User: The target is a bacterial DNA-binding transcriptional regulator of the ArsR family: MFASTRTYTGYVIPQHPERHQIRLENVLTALGNPLRLKIVRTLAAGGEQACGTILDGVSKSTLTRHWKVLRDSGIIWQRPYGRENLLSLRREDLDARFPGLLDALLTAADVEQTESSPDASERQVTPTSAEATA

The starting antibody Fv, numbered sequentially along each chain, is: VH: EVQLVESGGGVVQPGGSLRLSCVASGFTVEDFSMNWVRQAPGKGLEWVAFVRFKENYQYYAESVRGRFTISRDDSKNTVFLQMDSLRPEDTAIYYCAKISFGFIPLESEEGGNHWGQGTLVTVSS VL: QSALTQPASVSGSPGQSITISCTGTTSDVRRLDFLSWYQQHPGKAPKAIIFDVSKRPSGISNRFSGSKFGNTASLTISGLQAEDEADYYCAAYKNDRQFLFGGGTKVTVL

A model of the two together, with the target as the first chain:
Amino acid sequence: MFASTRTYTGYVIPQHPERHQIRLENVLTALGNPLRLKIVRTLAAGGEQACGTILDGVSKSTLTRHWKVLRDSGIIWQRPYGRENLLSLRREDLDARFPGLLDALLTAADVEQTESSPDASERQVTPTSAEATA
Amino acid sequence: EVQLVESGGGVVQPGGSLRLSCVASGFTVEDFSMNWVRQAPGKGLEWVAFVRFKENYQYYAESVRGRFTISRDDSKNTVFLQMDSLRPEDTAIYYCAKISFGFIPLESEEGGNHWGQGTLVTVSS
Amino acid sequence: QSALTQPASVSGSPGQSITISCTGTTSDVRRLDFLSWYQQHPGKAPKAIIFDVSKRPSGISNRFSGSKFGNTASLTISGLQAEDEADYYCAAYKNDRQFLFGGGTKVTVL
């Protein structure tokens, strides 16, 4: 789980659900938001990312609310490191719980994105600005 | 201050085995995804494998899957590449690398991209 | 070889600007969100010069800049100097489990 047992800051460490606690409805609810889907697509394309730089053009406060929803649903790891929070997909847990689901969703999202512009818009917040509280 | 030192290269016959080691200092290998990257003589860089930070999950290039095994021993701050069923096309300099994208150059020296000097593996009869 | 295509060589005279392209050629590498560039001098290990498409690590000259448009990333070296003569590789994730290097570009300073 941890890099070393001493890599955390020693303050409140975010709670992650265990693999068996990950529920399908929570995963689907978390991915039912354009920004959160874009975060997941970005992590799928690039591995572990610092939370503050994961999407261009999105404020850190907005990103924070959304990655916490993804973390609480069991989709991502949040790993404190220095002043950063590092995010990565819980690929192994999601594949074990829901075989094929993550790849199918990512494939569908890629098809939808390919039918639109291939420019930097893939890293921007979509026009539907609703921030869903989890 | 950050250093990666590879060892274990040598000359081996086709079908043989070698185990490469990469000893890290100046950072904790468990905190990062650690990689092996190789370069055949006169050729470009080819990613071989990485082990993910916290969970010790391993991923491989198709060219080596089933033959090579990446691992780490966090108590020795060391990464390994076990190479079995070696072929002449595996001849290369093998680099151990900490390859980080986007998150750690903002914070500290240990967050950057760091490479060892490489160890030569020659597979020939 | 690689799904990331670079020209084999690029040359320029001292003081000029040159640009090296890196194009994702398959559907699974057309995303270049976290593309990086590495410089390698003969006999030396590679060194990162650009990450996240356009960001420079500490200590890298601002003569190096990166950008992308569509499925093509570009490394630009302005004010070309003799020490810039090296091989340059782009690199990106194919997915969250596989990493790829481009085929490399030899930069020659005339």

Reply: None of these binders has been made or tested, so every structure and binding effect is a computed prediction.

User: What does heavy E55Q + light D33G do in the first round?

Reply: The pair is predicted to be harmful. It removes a negative charge from each of CDR-H2 and CDR-L1, but neither design has a reliable binding pose, so contacts cannot explain why. The starting design remains the parent sequence.

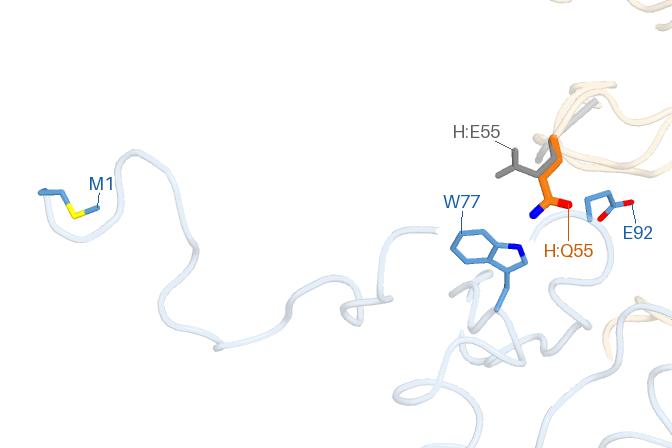
Heavy E55Q, with the old side chain gray, the new one orange, and target Met1, Trp77 and Glu92 blue. The close-ups each come from a single predicted structure, whose polar contacts are dashed; some don't hold up in repeat predictions, and the text doesn't count them.

User: What about light Y93L?

Reply: Predicted affinity is lower, and the mutation is dropped. An aromatic ring and its hydroxyl give way to a smaller aliphatic side chain in CDR-L3, with the binding pose still uncertain.

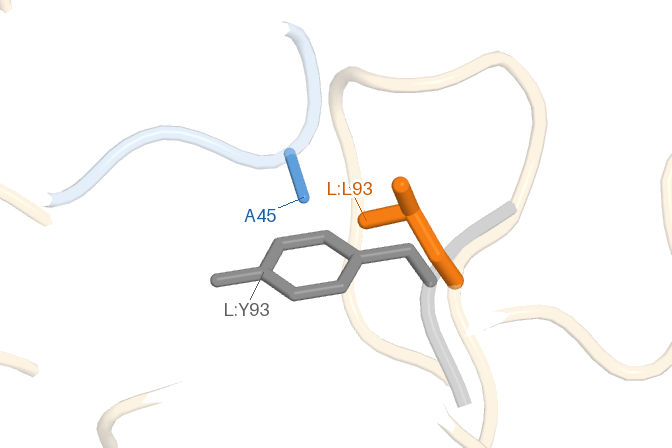
Light Y93L near target Ala45, with the old binder laid onto the new pose.

User: And light D96F, in the same loop?

Reply: It is computed to be unfavorable, so light Asp96 stays. A bulky hydrophobic ring replaces a small acid, but neither can be placed dependably against the target.

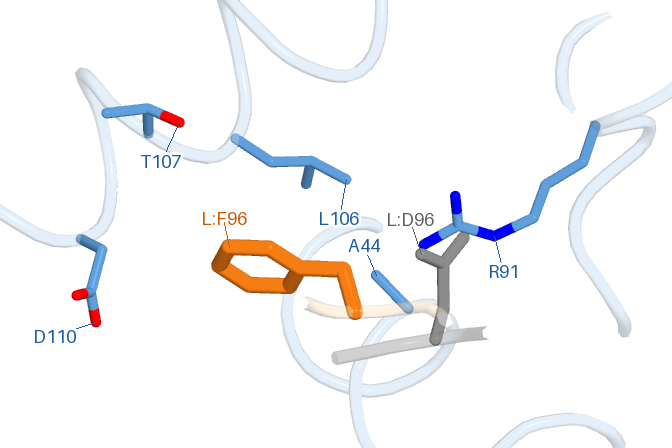
Light D96F near target Ala44, Arg91 and Asp110, with the old binder laid onto the new pose.

User: How does light D96S compare with the parent sequence?

Reply: This is also predicted to be harmful and is discarded. Serine is small and polar, which hints that the aspartate's charge matters, though there is no trustworthy pose to support that.

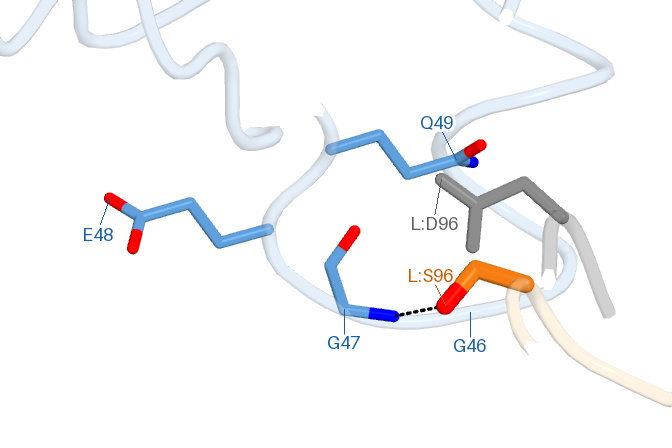
Light D96S near target Gly46, Gly47, Glu48 and Gln49, with the old binder laid onto the new pose.

User: What happens with light D52I?

Reply: Predicted affinity is higher, and the mutation enters the parent sequence. The complex now has a usable pose, yet this CDR-L2 isoleucine makes no consistent target contact. Removing the charge may help, but direct contacts do not explain the gain.

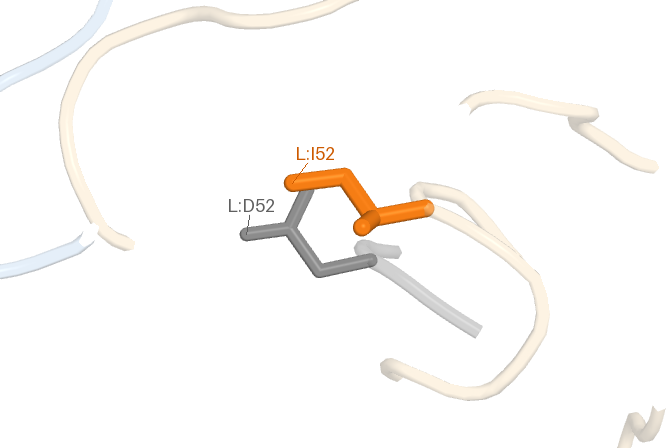
Light D52I, with no target residue close enough to draw.

User: What does light R30W do?

Reply: It is computed to be strongly unfavorable and is not kept. In the parent sequence, light Arg30 of CDR-L1 forms a salt bridge with target Asp110. Tryptophan cannot supply that charge pairing, which may be why the pose becomes uncertain.

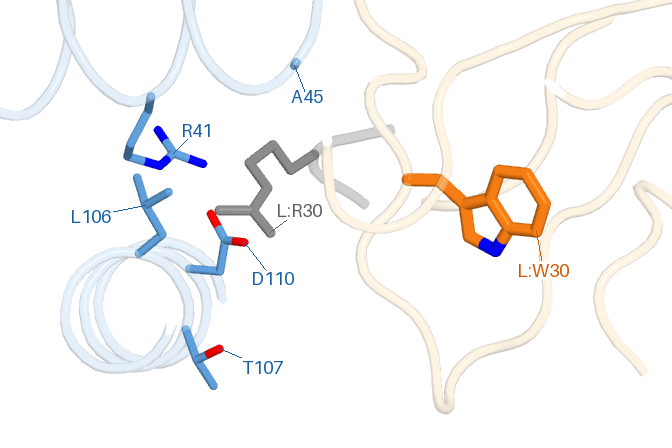
Light R30W near target Arg41, Ala45 and Asp110, with the variant laid onto the earlier pose.

User: How about heavy R52K + F103Y?

Reply: Predicted affinity is much higher, and both mutations carry forward. In CDR-H2, heavy Arg52 hydrogen-bonds to target Ser88 and the backbone of Leu89, whereas lysine forms a salt bridge with target Glu92. In CDR-H3, heavy Phe103 only grazes target Glu48 and Ala50, whereas tyrosine rests against target Gln49.

The binder also shifts. Light Arg30 gains contact with target Arg41 and a hydrogen bond to Thr42, while heavy Asp31 loses its salt bridge to target Arg79 and heavy Phe53 leaves target Ser88. The new charge pair and closer packing plausibly help, but neither mutation can be credited alone.

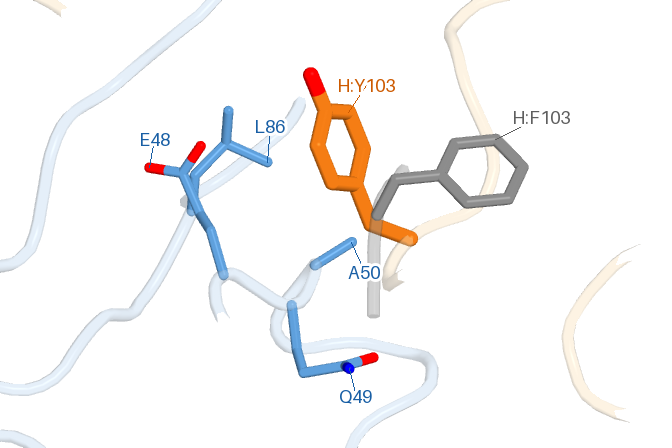
Heavy F103Y with target Glu48, Gln49, Ala50 and Leu86.

User: What comes of heavy F32I + light D96V?

Reply: Together they are predicted to be very harmful, so the parent sequence stands. Heavy Phe32 in CDR-H1 lies against target Tyr81, while light Asp96 touches target Ala44 and forms a salt bridge with Arg91. Without the ring and the charge, no reliable pose emerges, and either loss could be responsible.

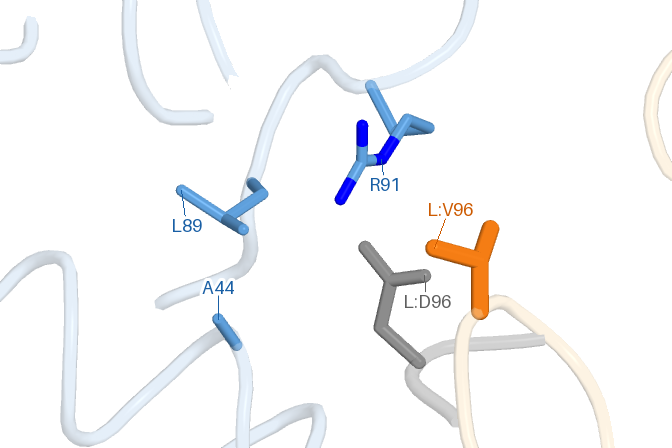
Light D96V near target Ala44, Leu89 and Arg91, with the variant laid onto the earlier pose.

User: And light R30G?

Reply: Predicted affinity is much lower, and the arginine is retained. In this parent sequence it lies against target Arg41, despite their like charges, and hydrogen-bonds to target Thr42. Glycine holds no lasting contact. As the pose moves, light Asp96 gains packing against target Arg91, but heavy Leu106 loses target Tyr81. Taken with the tryptophan result, this suggests that the position needs a long, polar, probably positive side chain.

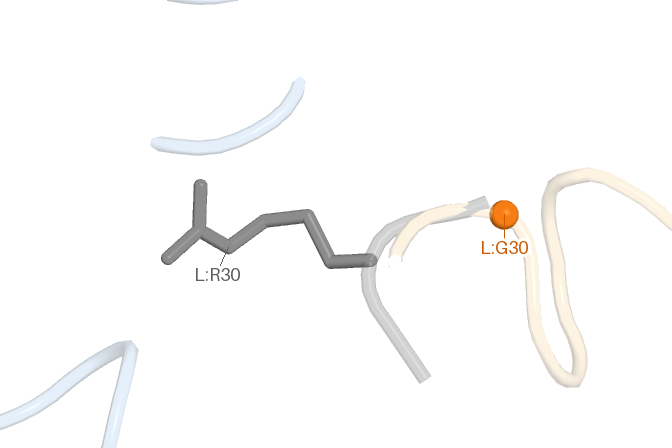
Light R30G, with the old binder laid onto the new pose and no target residue close enough to draw.

User: What is the effect of light F34L?

Reply: It is predicted to be helpful and joins the parent sequence. The CDR-L1 phenylalanine covers target Thr42, Ala45, Gly46 and Gln49, while leucine meets only Gln49. In the shifted pose, light Arg30 trades its contacts with target Arg41 and Thr42 for the Asp110 salt bridge. Light Arg31 gains packing against target Thr42 and a hydrogen bond to the Thr53 backbone, although heavy Asp31 leaves target Tyr81. The smaller side chain may let its neighbors settle into better positions.

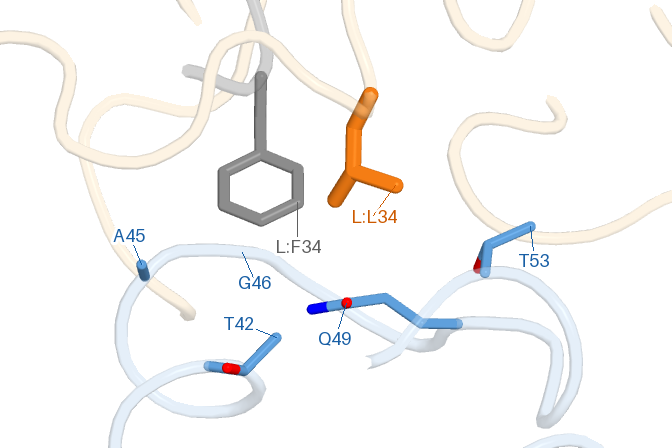
Light F34L with target Thr42, Ala45, Gly46, Gln49 and Thr53.

User: How does the round with heavy F53L + G102F go?

Reply: The combination is computed to be strongly unfavorable, and neither mutation is kept. Heavy Phe53 in CDR-H2 contacts target Tyr8, Glu48 and Arg79, of which leucine retains only Arg79. Heavy Gly102 in CDR-H3 skims target Glu48, Gln49 and Thr53, whereas phenylalanine sits against target Leu86.

The binder moves, bringing heavy Asp31 and Ile104 onto target Tyr81, but heavy Tyr103 loses target Leu86 and light Arg31 loses target Thr42 and Thr53. Lost aromatic packing or crowding at the glycine site could each contribute.

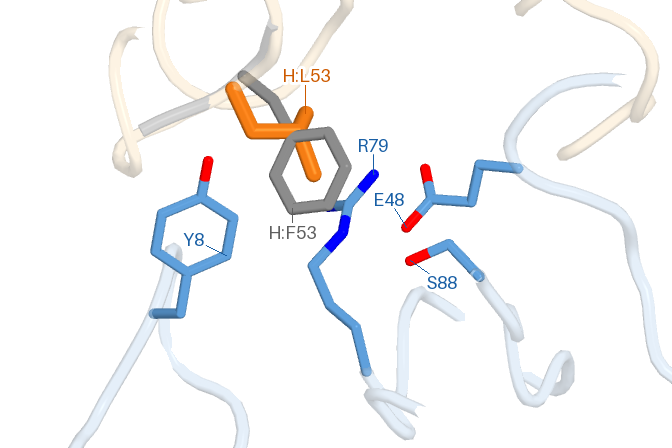
Heavy F53L with target Tyr8, Glu48, Arg79 and Ser88.

User: What does light D96F do on the current parent sequence?

Reply: Here it is predicted to be very harmful and is again dropped. Light Asp96 nestles against target Ala44 and Arg91, with a backbone-to-backbone hydrogen bond to the first and a salt bridge to the second. Phenylalanine leaves the pose unresolved, probably because a large neutral ring cannot replace that compact charge pairing.

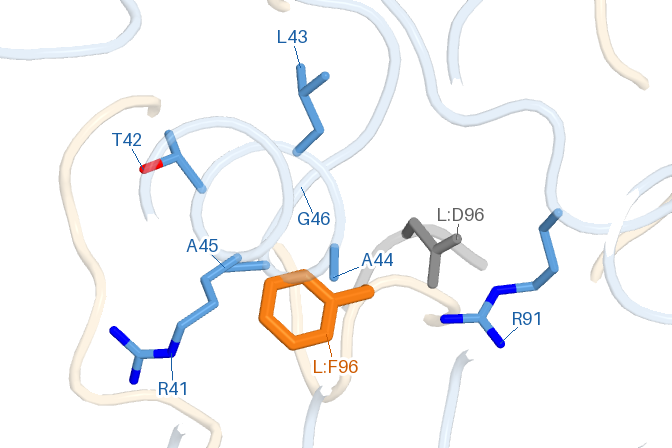
Light D96F near target Leu43, Ala44, Ala45 and Arg91, with the variant laid onto the earlier pose.

User: And heavy D31W + light D96F?

Reply: Predicted affinity is far lower, leaving the parent sequence unchanged. Heavy Asp31 in CDR-H1 hydrogen-bonds through its backbone to target Arg79, and light Asp96 pairs with target Arg91, but the variant has no dependable pose. Light D96F alone causes a large predicted loss, so the tryptophan's own effect is unknown.

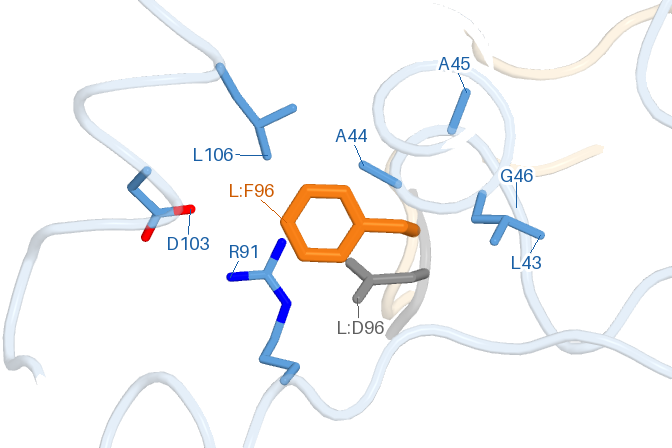
Light D96F near target Ala44, Arg91 and Asp103, with the variant laid onto the earlier pose.

User: What about heavy D31T by itself?

Reply: It is predicted to be harmless, with about the same affinity, and is not adopted. Threonine keeps the hydrogen bond to target Arg79 and adds contact with target Tyr81. That bond uses the binder's backbone, which may explain why this side-chain swap is tolerated.

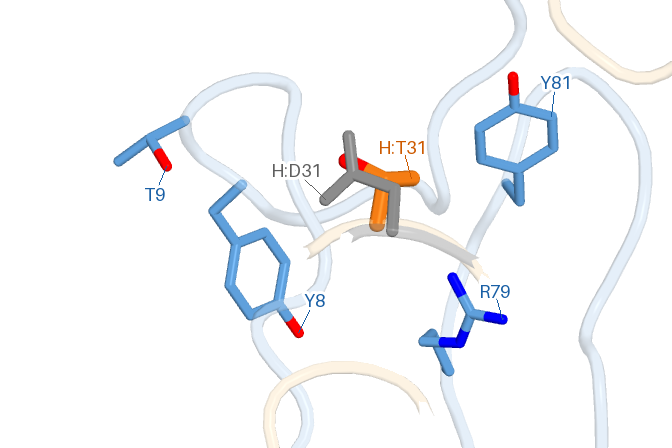
Heavy D31T with target Tyr8, Thr9, Arg79 and Tyr81.

User: What does heavy E110P do?

Reply: It is computed to be favorable and is carried forward. Heavy Glu110 in CDR-H3 has no persistent target contact, whereas proline leans on target Tyr8. The pose adjusts so that heavy Leu106 touches target Gly82, and both its backbone and heavy Glu109 hydrogen-bond to target Tyr81. In exchange, heavy Phe32 leaves target Tyr81, heavy Phe53 leaves target Glu48, and light Arg31 loses a hydrogen bond to the target's Ile54 backbone. Proline may help both by packing against the aromatic ring and by restricting the loop's shape.

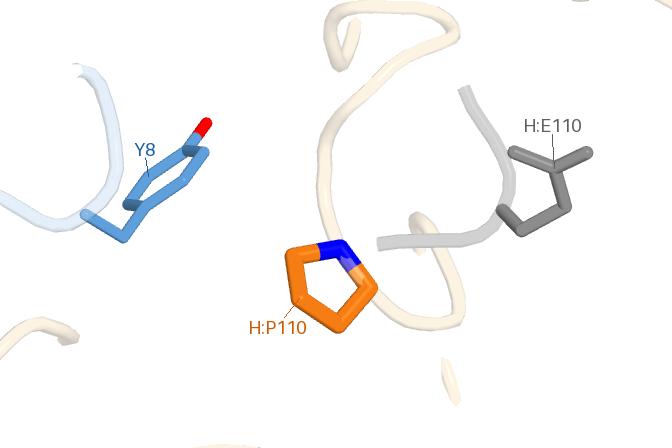
Heavy E110P near target Tyr8, with the old binder laid onto the new pose.

User: Which design is best overall?

Reply: It carries heavy R52K + F103Y + E110P and light F34L + D52I, with a confidently modelled interface and much higher predicted affinity than the start.

Its sequence is: VH: EVQLVESGGGVVQPGGSLRLSCVASGFTVEDFSMNWVRQAPGKGLEWVAFVKFKENYQYYAESVRGRFTISRDDSKNTVFLQMDSLRPEDTAIYYCAKISFGYIPLESEPGGNHWGQGTLVTVSS VL: QSALTQPASVSGSPGQSITISCTGTTSDVRRLDLLSWYQQHPGKAPKAIIFIVSKRPSGISNRFSGSKFGNTASLTISGLQAEDEADYYCAAYKNDRQFLFGGGTKVTVL

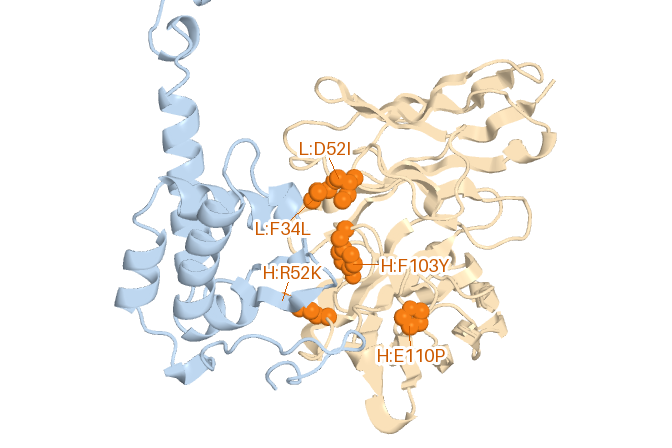
The whole final complex, with the target pale blue, the binder pale orange, and side chains that differ from the start as orange spheres.

User: What does this target want from a binder?

Reply: The predictions favor complementary charges on the light chain: a small acid at light 96 for target Arg91, and arginine at light 30 for target Asp110. They also favor aliphatic side chains at light 34 and 52, both of which end up against target Thr53. Light Arg31 and Tyr93 add packing and hydrogen bonds along the target stretch from Thr42 to Thr53.

On the heavy chain, they favor Lys52 and Tyr103 as a pair, although the lysine's salt bridge is not among the final contacts, and proline at 110. Rings and hydrophobic side chains carry much of this side: heavy Phe32 and Pro110 meet target Tyr8, heavy Phe53 meets target Arg79, and heavy Tyr103 and Leu106 meet target Tyr81. Hydrogen bonds link heavy Tyr57 to target Arg19, heavy Tyr59 to target Glu92, heavy Glu109 to target Tyr8 and Tyr81, and the backbones of heavy Gly102 and target Ala50. Heavy 31 tolerates threonine.

The predictions argue most clearly against neutral replacements for light Asp96 or Arg30, whether large or small. Leucine at light 93 is also disfavored on the starting design. Removing the rings at heavy 32 or 53, or enlarging heavy Gly102, looks risky, though that evidence comes only from paired mutations.